# Editing a minibinder against a Sen15 domain

The target is a Sen15 domain-containing protein from blowflies (Calliphoridae), named for a subunit of the tRNA-splicing endonuclease. Its binding site follows an exposed strand edge and extends over the neighboring sheet and helices.

Target sequence: MKFLTVIDDFKKLGCNQQAQCAVACRIYLDLILDKKYSSVDKCYDNSLQLLFFKAENIEKKKFIILPSLIVQELDLDIVNKLKRKELNDGSFLLALCDTSSNILYYRLFED

Starting binder, 73 residues: MRLMIELEASSNITNEDEVLAAMRRILRQLLESLSPVDVEVDVKGFPPSMRERVREVVEEVLREVRRRRRRRR

Structure prediction before any mutation:
């Protein structure tokens, strides 16, 4: 899967922020190619201006995944709004990417 | 209730110091905003060379949160 094809998909969804598209693309490819997720659906919430993923891993567990730049300040109000809107019976995953394409995943759940 | 955080990294880490600093910052932000009564952090997917450093960062942040927390309210 090519980087530019994935970027174009994000633009077709309505996201025109180049940095957001690039970060989301790097994380998308890591989820598919390295983490071997069985499905990763690309989504854009126009009111929140957020790219996010609805995904299932190989074990059929459901995730809402929010990609972001690691250096940017985390806006937890926006994160909570997305969670309330989209998260039903799965887990929420924060995926933070730096400029060297290192990615940290934070899976948040209550036991 | 209890907050569970699982930490995982991409398979290729190129700048350990920057990744650890970012991890510390984000973990602090999450714990301060969510203010959990109890928290457990599970670490996986880091290179063996980073595992102890990652644990040290996690433990430092958790100790910091415990010092600031008020248990009786």
């Amino acid at each position: 899967m090519k980087f530019l094809t994935v970027i174009d998909d994000f633009k077709k969804l309505g996201c025109n922020q180049q940095a957001q598209c690039a970060v989301a693309c790097r994380i998308y490819l890591d989820l598919i190619l390295d983490k071997k997720y069985s499905s990763v659906d690309k989504c854009y919430d126009n009111s929140l201006q957020l790219l996010f993923f609805k995904a299932e891993n190989i074990e059929k567990k459901k995730f809402i995944i929010l990609p972001s730049l690691i250096v940017q300040e985390l806006d937890l109000d926006i994160v909570n709004k997305l969670k309330r809107k989209e998260l039903n019976d799965g887990s929420f995953l924060l995926a933070l990417c730096d400029t060297s394409s290192n990615i940290l995943y934070y899976r948040l759940f209550e036991d | 209730m209890r907050l569970m955080i699982e930490l995982e990294a991409s398979s290729n880490i190129t700048n350990e110091d920057e990744v650890l600093a970012a991890m510390r910052r984000i973990l602090r932000q999450l714990l301060e905003s969510l203010s959990p009564v109890d928290v457990e952090v599970d670490v996986k997917g880091f290179p063996p060379s980073m595992r102890e450093r990652v644990r040290e960062v996690v433990e430092e942040v958790l100790r910091e949160v415990r010092r600031r927390r008020r248990r009786r309210r």

The binder's first strand pairs with the target strand running from I103 to F109. A binder loop then passes target N102, and the first binder helix lies across target I70, L74, L96, L104 and Y106.

All structures and outcomes here are computed, and none has been confirmed by experiment. Each variant is built on the incumbent, the best design so far, and compared with it.

## T14R

The T14R variant is predicted to bind worse than the starting design. Binder T14, in the loop, hydrogen bonds to target N102 through both backbone and side chain, whereas arginine keeps only the backbone bond. Binder I13 also loses contact with N102, and the binder S10 hydroxyl loses its bond to the target I103 backbone. A wider disturbance of the loop may explain the decline.

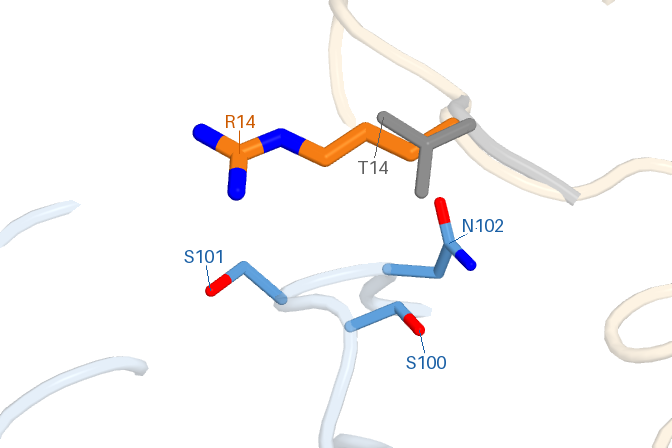
Binder T14R near target S100, S101 and N102, with the old side chain gray, the new one orange and target residues blue. The close-ups each come from a single predicted structure, whose polar contacts are dashed; the text goes by what most predictions agree on, which may be fewer bonds.

## M4I/I13H

In the model, M4I/I13H probably lowers affinity. At strand position 4, isoleucine preserves the backbone pairing and packing with target F109 but lacks methionine's contact with target D111. In the loop, histidine only grazes target N102, where I13 rests against it, and binder T14 loses its hydrogen bonds to that residue. Either edit could be responsible.

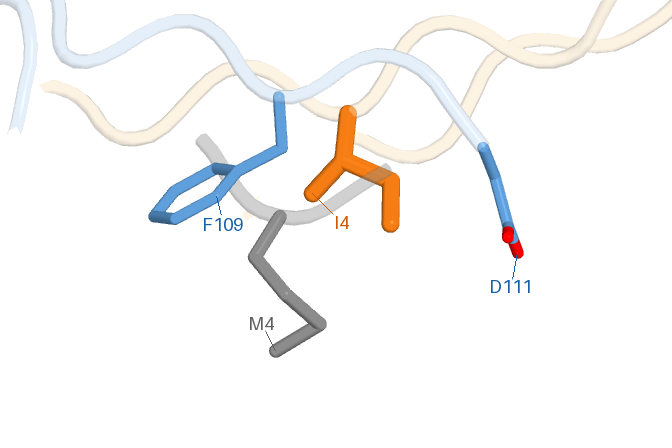
The M4I edit beside target F109 and D111.

## S10W/S33W

The S10W/S33W variant is expected to bind far less strongly than the incumbent. Binder S10 nestles against target I103 and hydrogen bonds to its backbone, while S33, in the helix, touches target L76. With both tryptophans present, the model cannot place the binder reliably. Crowding is plausible at either position.

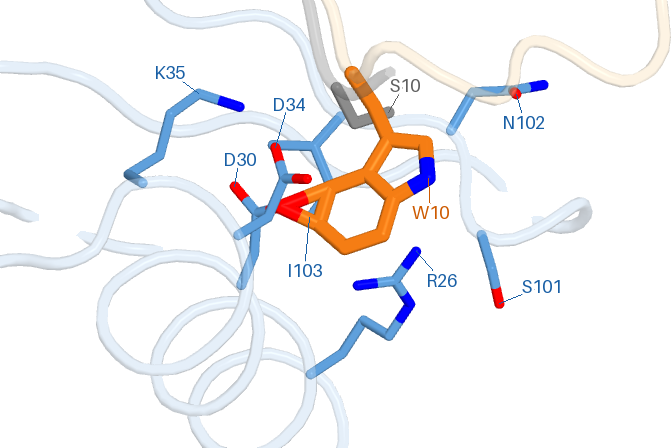
S10W amid target R26, D30, K35 and I103.

## S10I

Carrying S10I, the binder is predicted to be far weaker. Again no trustworthy arrangement emerges, so an edit at position 10 alone can unsettle the modelled complex. Isoleucine branches next to the backbone and has no hydroxyl to offer target I103, which suggests that this spot just past the binder strand suits a small polar residue.

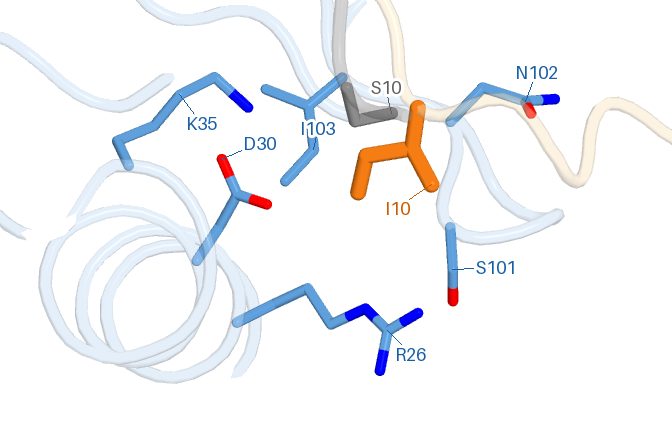
S10I near target R26, D30, N102 and I103.

## V19K

Relative to the incumbent, V19K makes a far poorer binder in the prediction. V19 projects from the binder helix onto target N102 and L104. The lysine variant has no dependable docked structure, so its contacts are unknown. The likely difficulty is fitting a long, charged side chain into a space occupied by a compact nonpolar one.

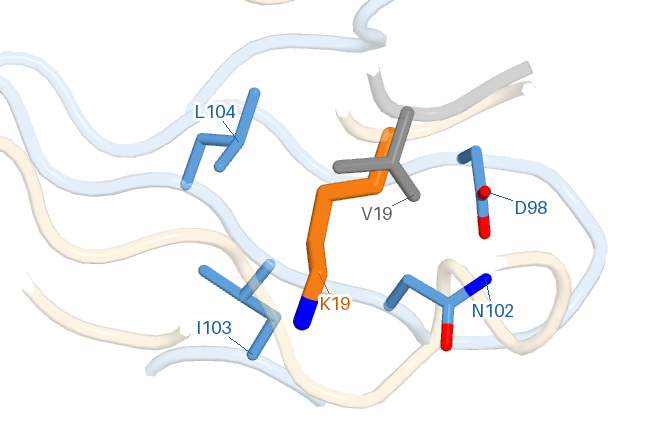
V19K, with the variant laid onto the earlier design's pose, near target D98, N102 and L104.

## L7M

Computed affinity declines with L7M. Both leucine and methionine lie against target Y106 from the binder strand. Elsewhere, binder V19 loses contact with target L104 and binder M4 with target D111, although other contacts form. These mixed changes give no clear explanation, but the more flexible methionine may support the surrounding packing less well.

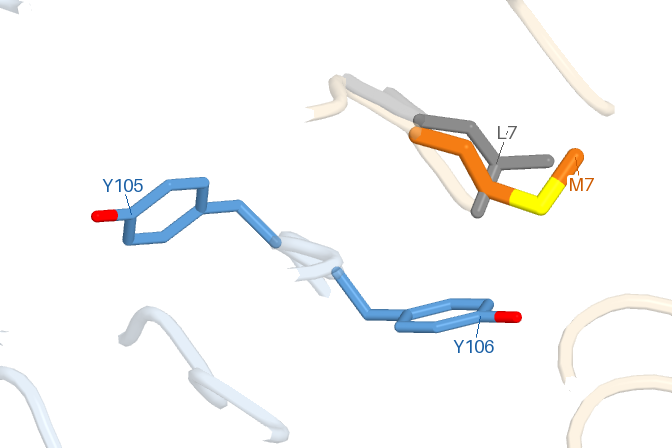
L7M beside target Y105 and Y106.

## S10E

The S10E variant is modelled as binding worse. Glutamate keeps the backbone pairing with target I103, touches target N102 and forms a salt bridge with target R26. However, it gives up serine's side-chain hydrogen bond and brings a negative charge close to target D30, while binder S11 loses its bond to target D34. The salt bridge apparently cannot repay these costs.

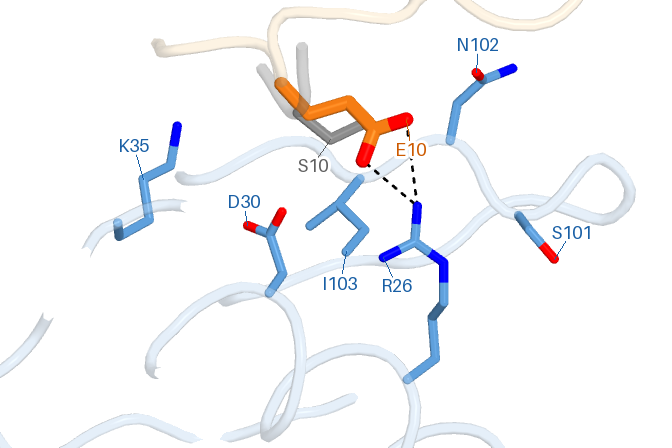
S10E near target R26, D30, N102 and I103.

## M1F/E8L

According to the model, M1F/E8L probably reduces affinity. Phenylalanine gives the binder's N-terminus a contact with target E110 that methionine does not steadily make. In the strand, leucine lies against target K35 and Y105 but cannot reproduce the salt bridge from E8 to K35. The backbone of binder A9 also loses its hydrogen bond to that lysine. The added packing seems insufficient, though the two edits cannot be judged separately.

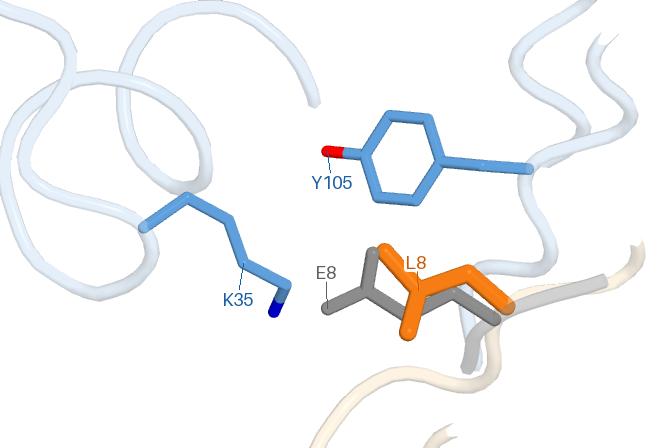
The E8L edit beside target K35 and Y105.

## A22S

The A22S variant is predicted to bind far more strongly and becomes the incumbent. Position 22 lies in the binder helix, where alanine and serine both touch target I70. Most changes occur around it: binder E18 now contacts target D98 and hydrogen bonds to target T99, and binder L7 reaches target L104. Binder T14 loses its side-chain bond to target N102, and binder L30 its contact with target Y106.

Serine adds polarity with little bulk and may let the helix settle differently. It shows no hydrogen bond of its own to the target, however, and the contacts do not account for so large a gain.

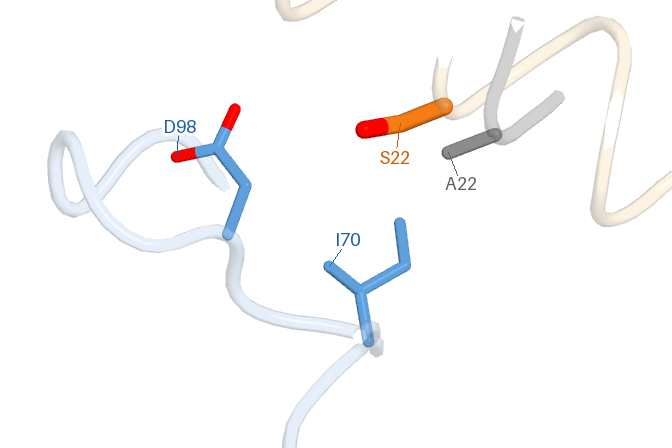
A22S with target I70 and D98.

## A9L/F46D

With A9L/F46D, the binder is expected to be far weaker than the A22S incumbent. Leucine at the end of the strand retains the backbone hydrogen bond to target K35. Aspartate at loop position 46 makes no steady target contact, whereas phenylalanine covers target L104, and binder L7 loses touch with L104 too. Trading an aromatic ring for a charge beside this nonpolar residue is a plausible cause, but A9L may contribute.

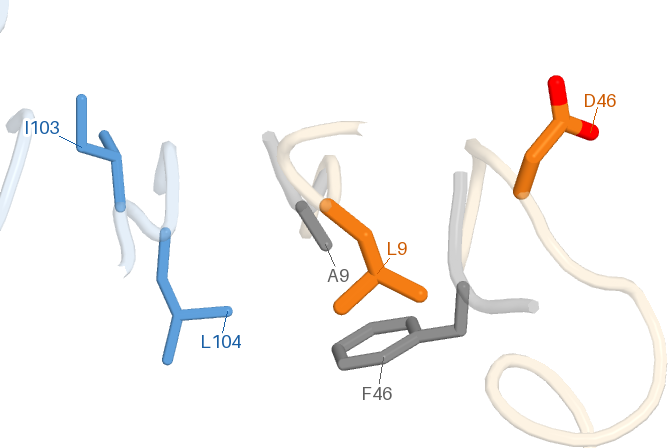
A9L/F46D with target I103 and L104.

## E8S/L27Q

The E8S/L27Q edits leave an about equivalent binder in the prediction, and the incumbent stays. Serine maintains the backbone pairing with target Y105 while giving up the salt bridge to target K35. At helix position 27, leucine and glutamine alike only brush target Y106. The salt bridge thus appears dispensable here, which cautions against blaming its loss alone for the M1F/E8L result.

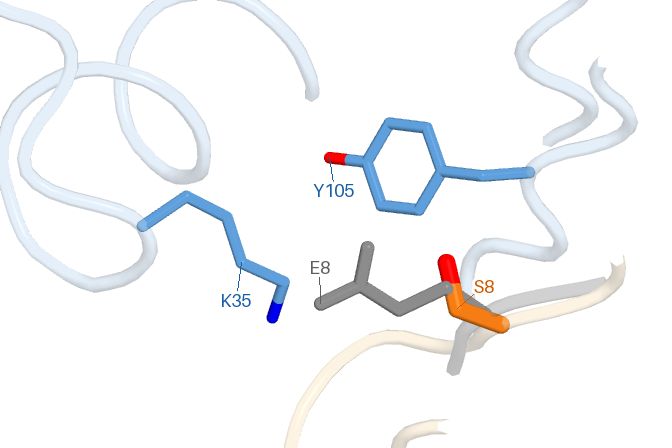
The E8S edit beside target K35 and Y105.

## I13T

Predicted affinity falls with I13T. The smaller, more polar threonine hardly reaches target N102, against which isoleucine rests. The binder S10 hydroxyl also exchanges its bond to the target I103 backbone for one to target D30. A larger nonpolar side chain at position 13 may help hold the loop in shape.

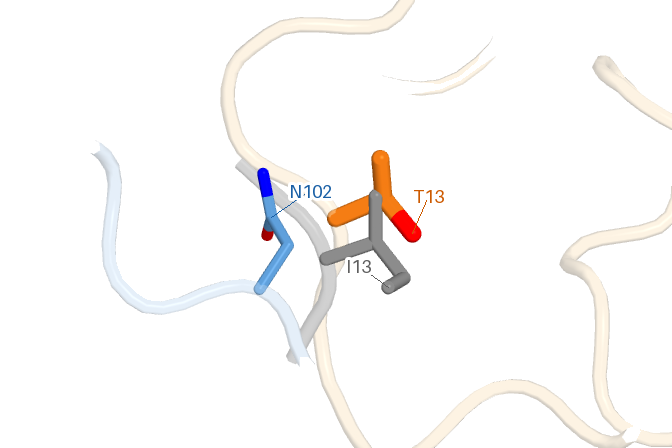
I13T beside target N102.

## L34S

The L34S variant binds about as well as the incumbent in the model and is not carried forward. Neither leucine nor serine at this binder helix position makes steady contact with the target. Some contacts shift elsewhere, but the position appears to contribute little to the interface.

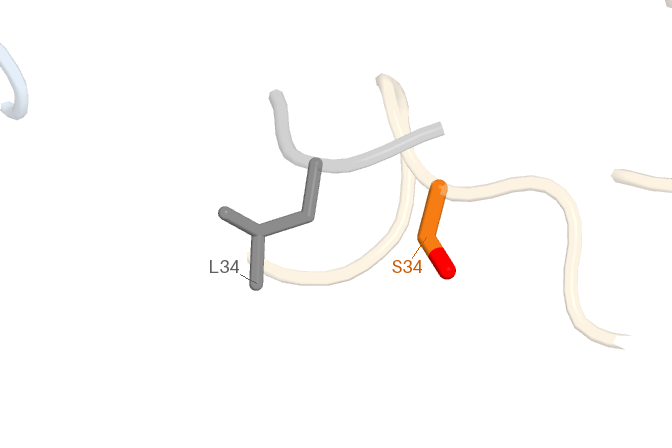
L34S, with the old binder laid onto the new pose and no target residue close enough to be drawn.

## I26L

The model suggests that I26L scarcely alters affinity, so isoleucine stays. From the binder helix, isoleucine touches target I70, L96 and Y106, and leucine retains L96 and Y106. Binder Q29 gains a hydrogen bond to the target L74 backbone, while binder L30 moves from target L74 to L76. This nonpolar patch seems to accommodate either shape.

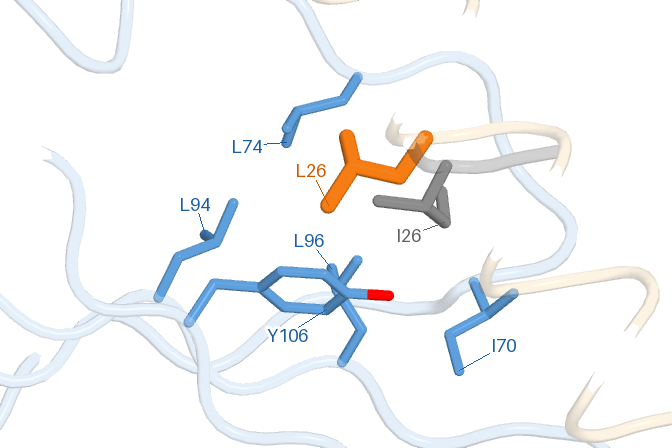
I26L among target I70, L74, L94, L96 and Y106.

## A9P

The A9P variant is predicted to bind more strongly and replaces the incumbent, retaining A22S. Proline keeps the backbone hydrogen bond to target K35, since its carbonyl can still act as an acceptor. No new contact appears, and binder L7 and I13 draw away from target L104 and N102, respectively. The contacts therefore do not explain the gain. Proline's ring restricts the backbone and may help set the turn from strand into loop.

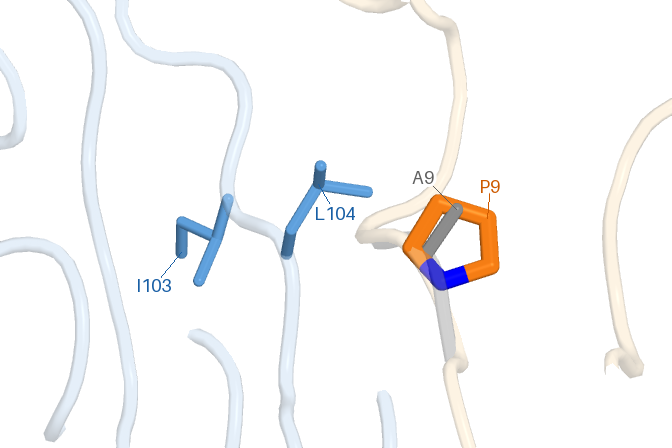
A9P with target I103 and L104.

## T14Y

Carrying T14Y, the binder is computed to be about as strong as the A22S/A9P incumbent, which stays. Tyrosine preserves the backbone bond to target N102 and adds packing against target S101. Meanwhile, binder S22 and R25 lose their contacts with target I70, and the binder S10 hydroxyl loses its bond to target I103. Gains and losses may cancel. Arginine's earlier decline, in a different background, does not imply a general intolerance of bulk here.

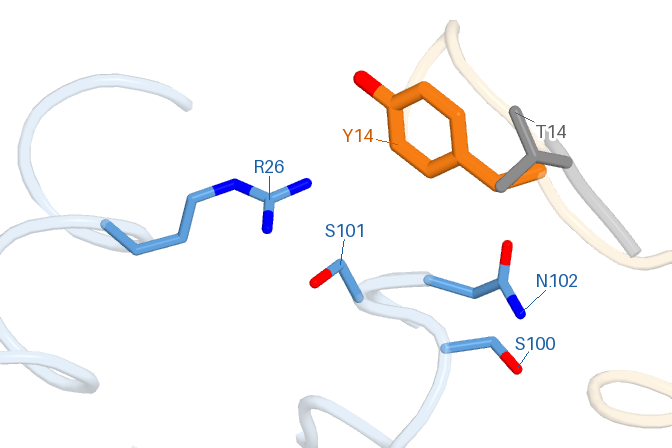
T14Y near target R26, S100, S101 and N102.

## L3I/I13L

Relative to the incumbent, L3I/I13L makes a better binder in the prediction, and both edits are kept. At strand position 3, leucine only skims target F109, whereas isoleucine lies against target E110. In the loop, L13 restores the packing on target N102 that faded with A9P. Binder I5 and L30 also gain contact with target Y106, although L30 leaves target L108. Isoleucine's preference for strands and leucine's different reach could each help, and neither edit is tested alone.

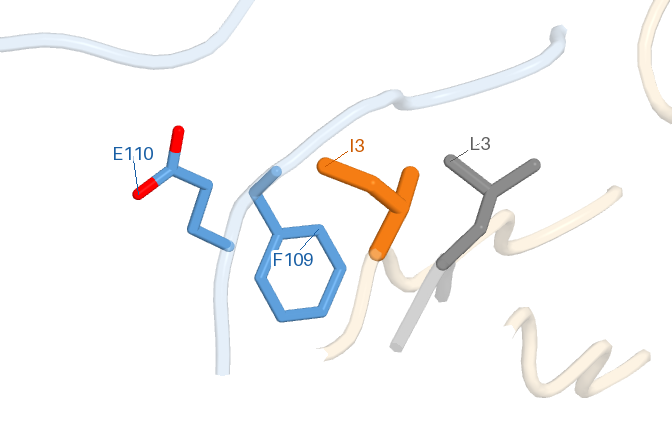
The L3I edit beside target F109 and E110.

## The resulting design

The best design combines L3I/A9P/I13L/A22S. It has a confidently modelled interface and is predicted to bind far better than the starting design.

Final sequence: MRIMIELEPSSNLTNEDEVLASMRRILRQLLESLSPVDVEVDVKGFPPSMRERVREVVEEVLREVRRRRRRRR

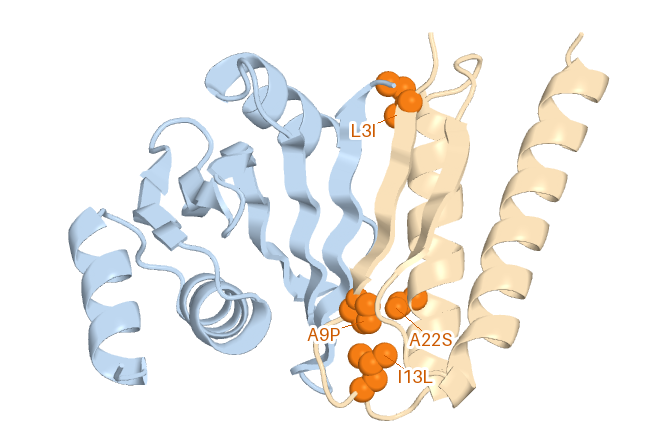
The whole final complex, with the target pale blue, the binder pale orange and side chains that differ from the start as orange spheres.

## What the predictions favor

The modelled interface rests on a paired strand, with the backbones of binder R2, M4, E6, E8 and S10 bonded to target D111, F109, R107, Y105 and I103. Binder E6 and E8 add salt bridges to target R107 and K35, though the latter appears expendable. The predictions favor proline at binder position 9 and small, polar serine at 10, where isoleucine and glutamate both fare worse. Near target N102, they favor leucine or isoleucine at binder position 13 over threonine, while position 14 accepts threonine or tyrosine.

Across the target's sheet, the preferred side chains are mostly nonpolar. Binder V19 and F46 cover target L104, and binder I5, L7, I26 and L30 meet target Y106, with leucine preferred to methionine at 7 and equally acceptable at 26. Beside target I70, serine at binder position 22 is strongly favored over alanine, for reasons that remain uncertain. The predictions argue most against bulky nonpolar residues at binder position 10 and against charge facing target L104, as with lysine at binder position 19 and possibly aspartate at 46.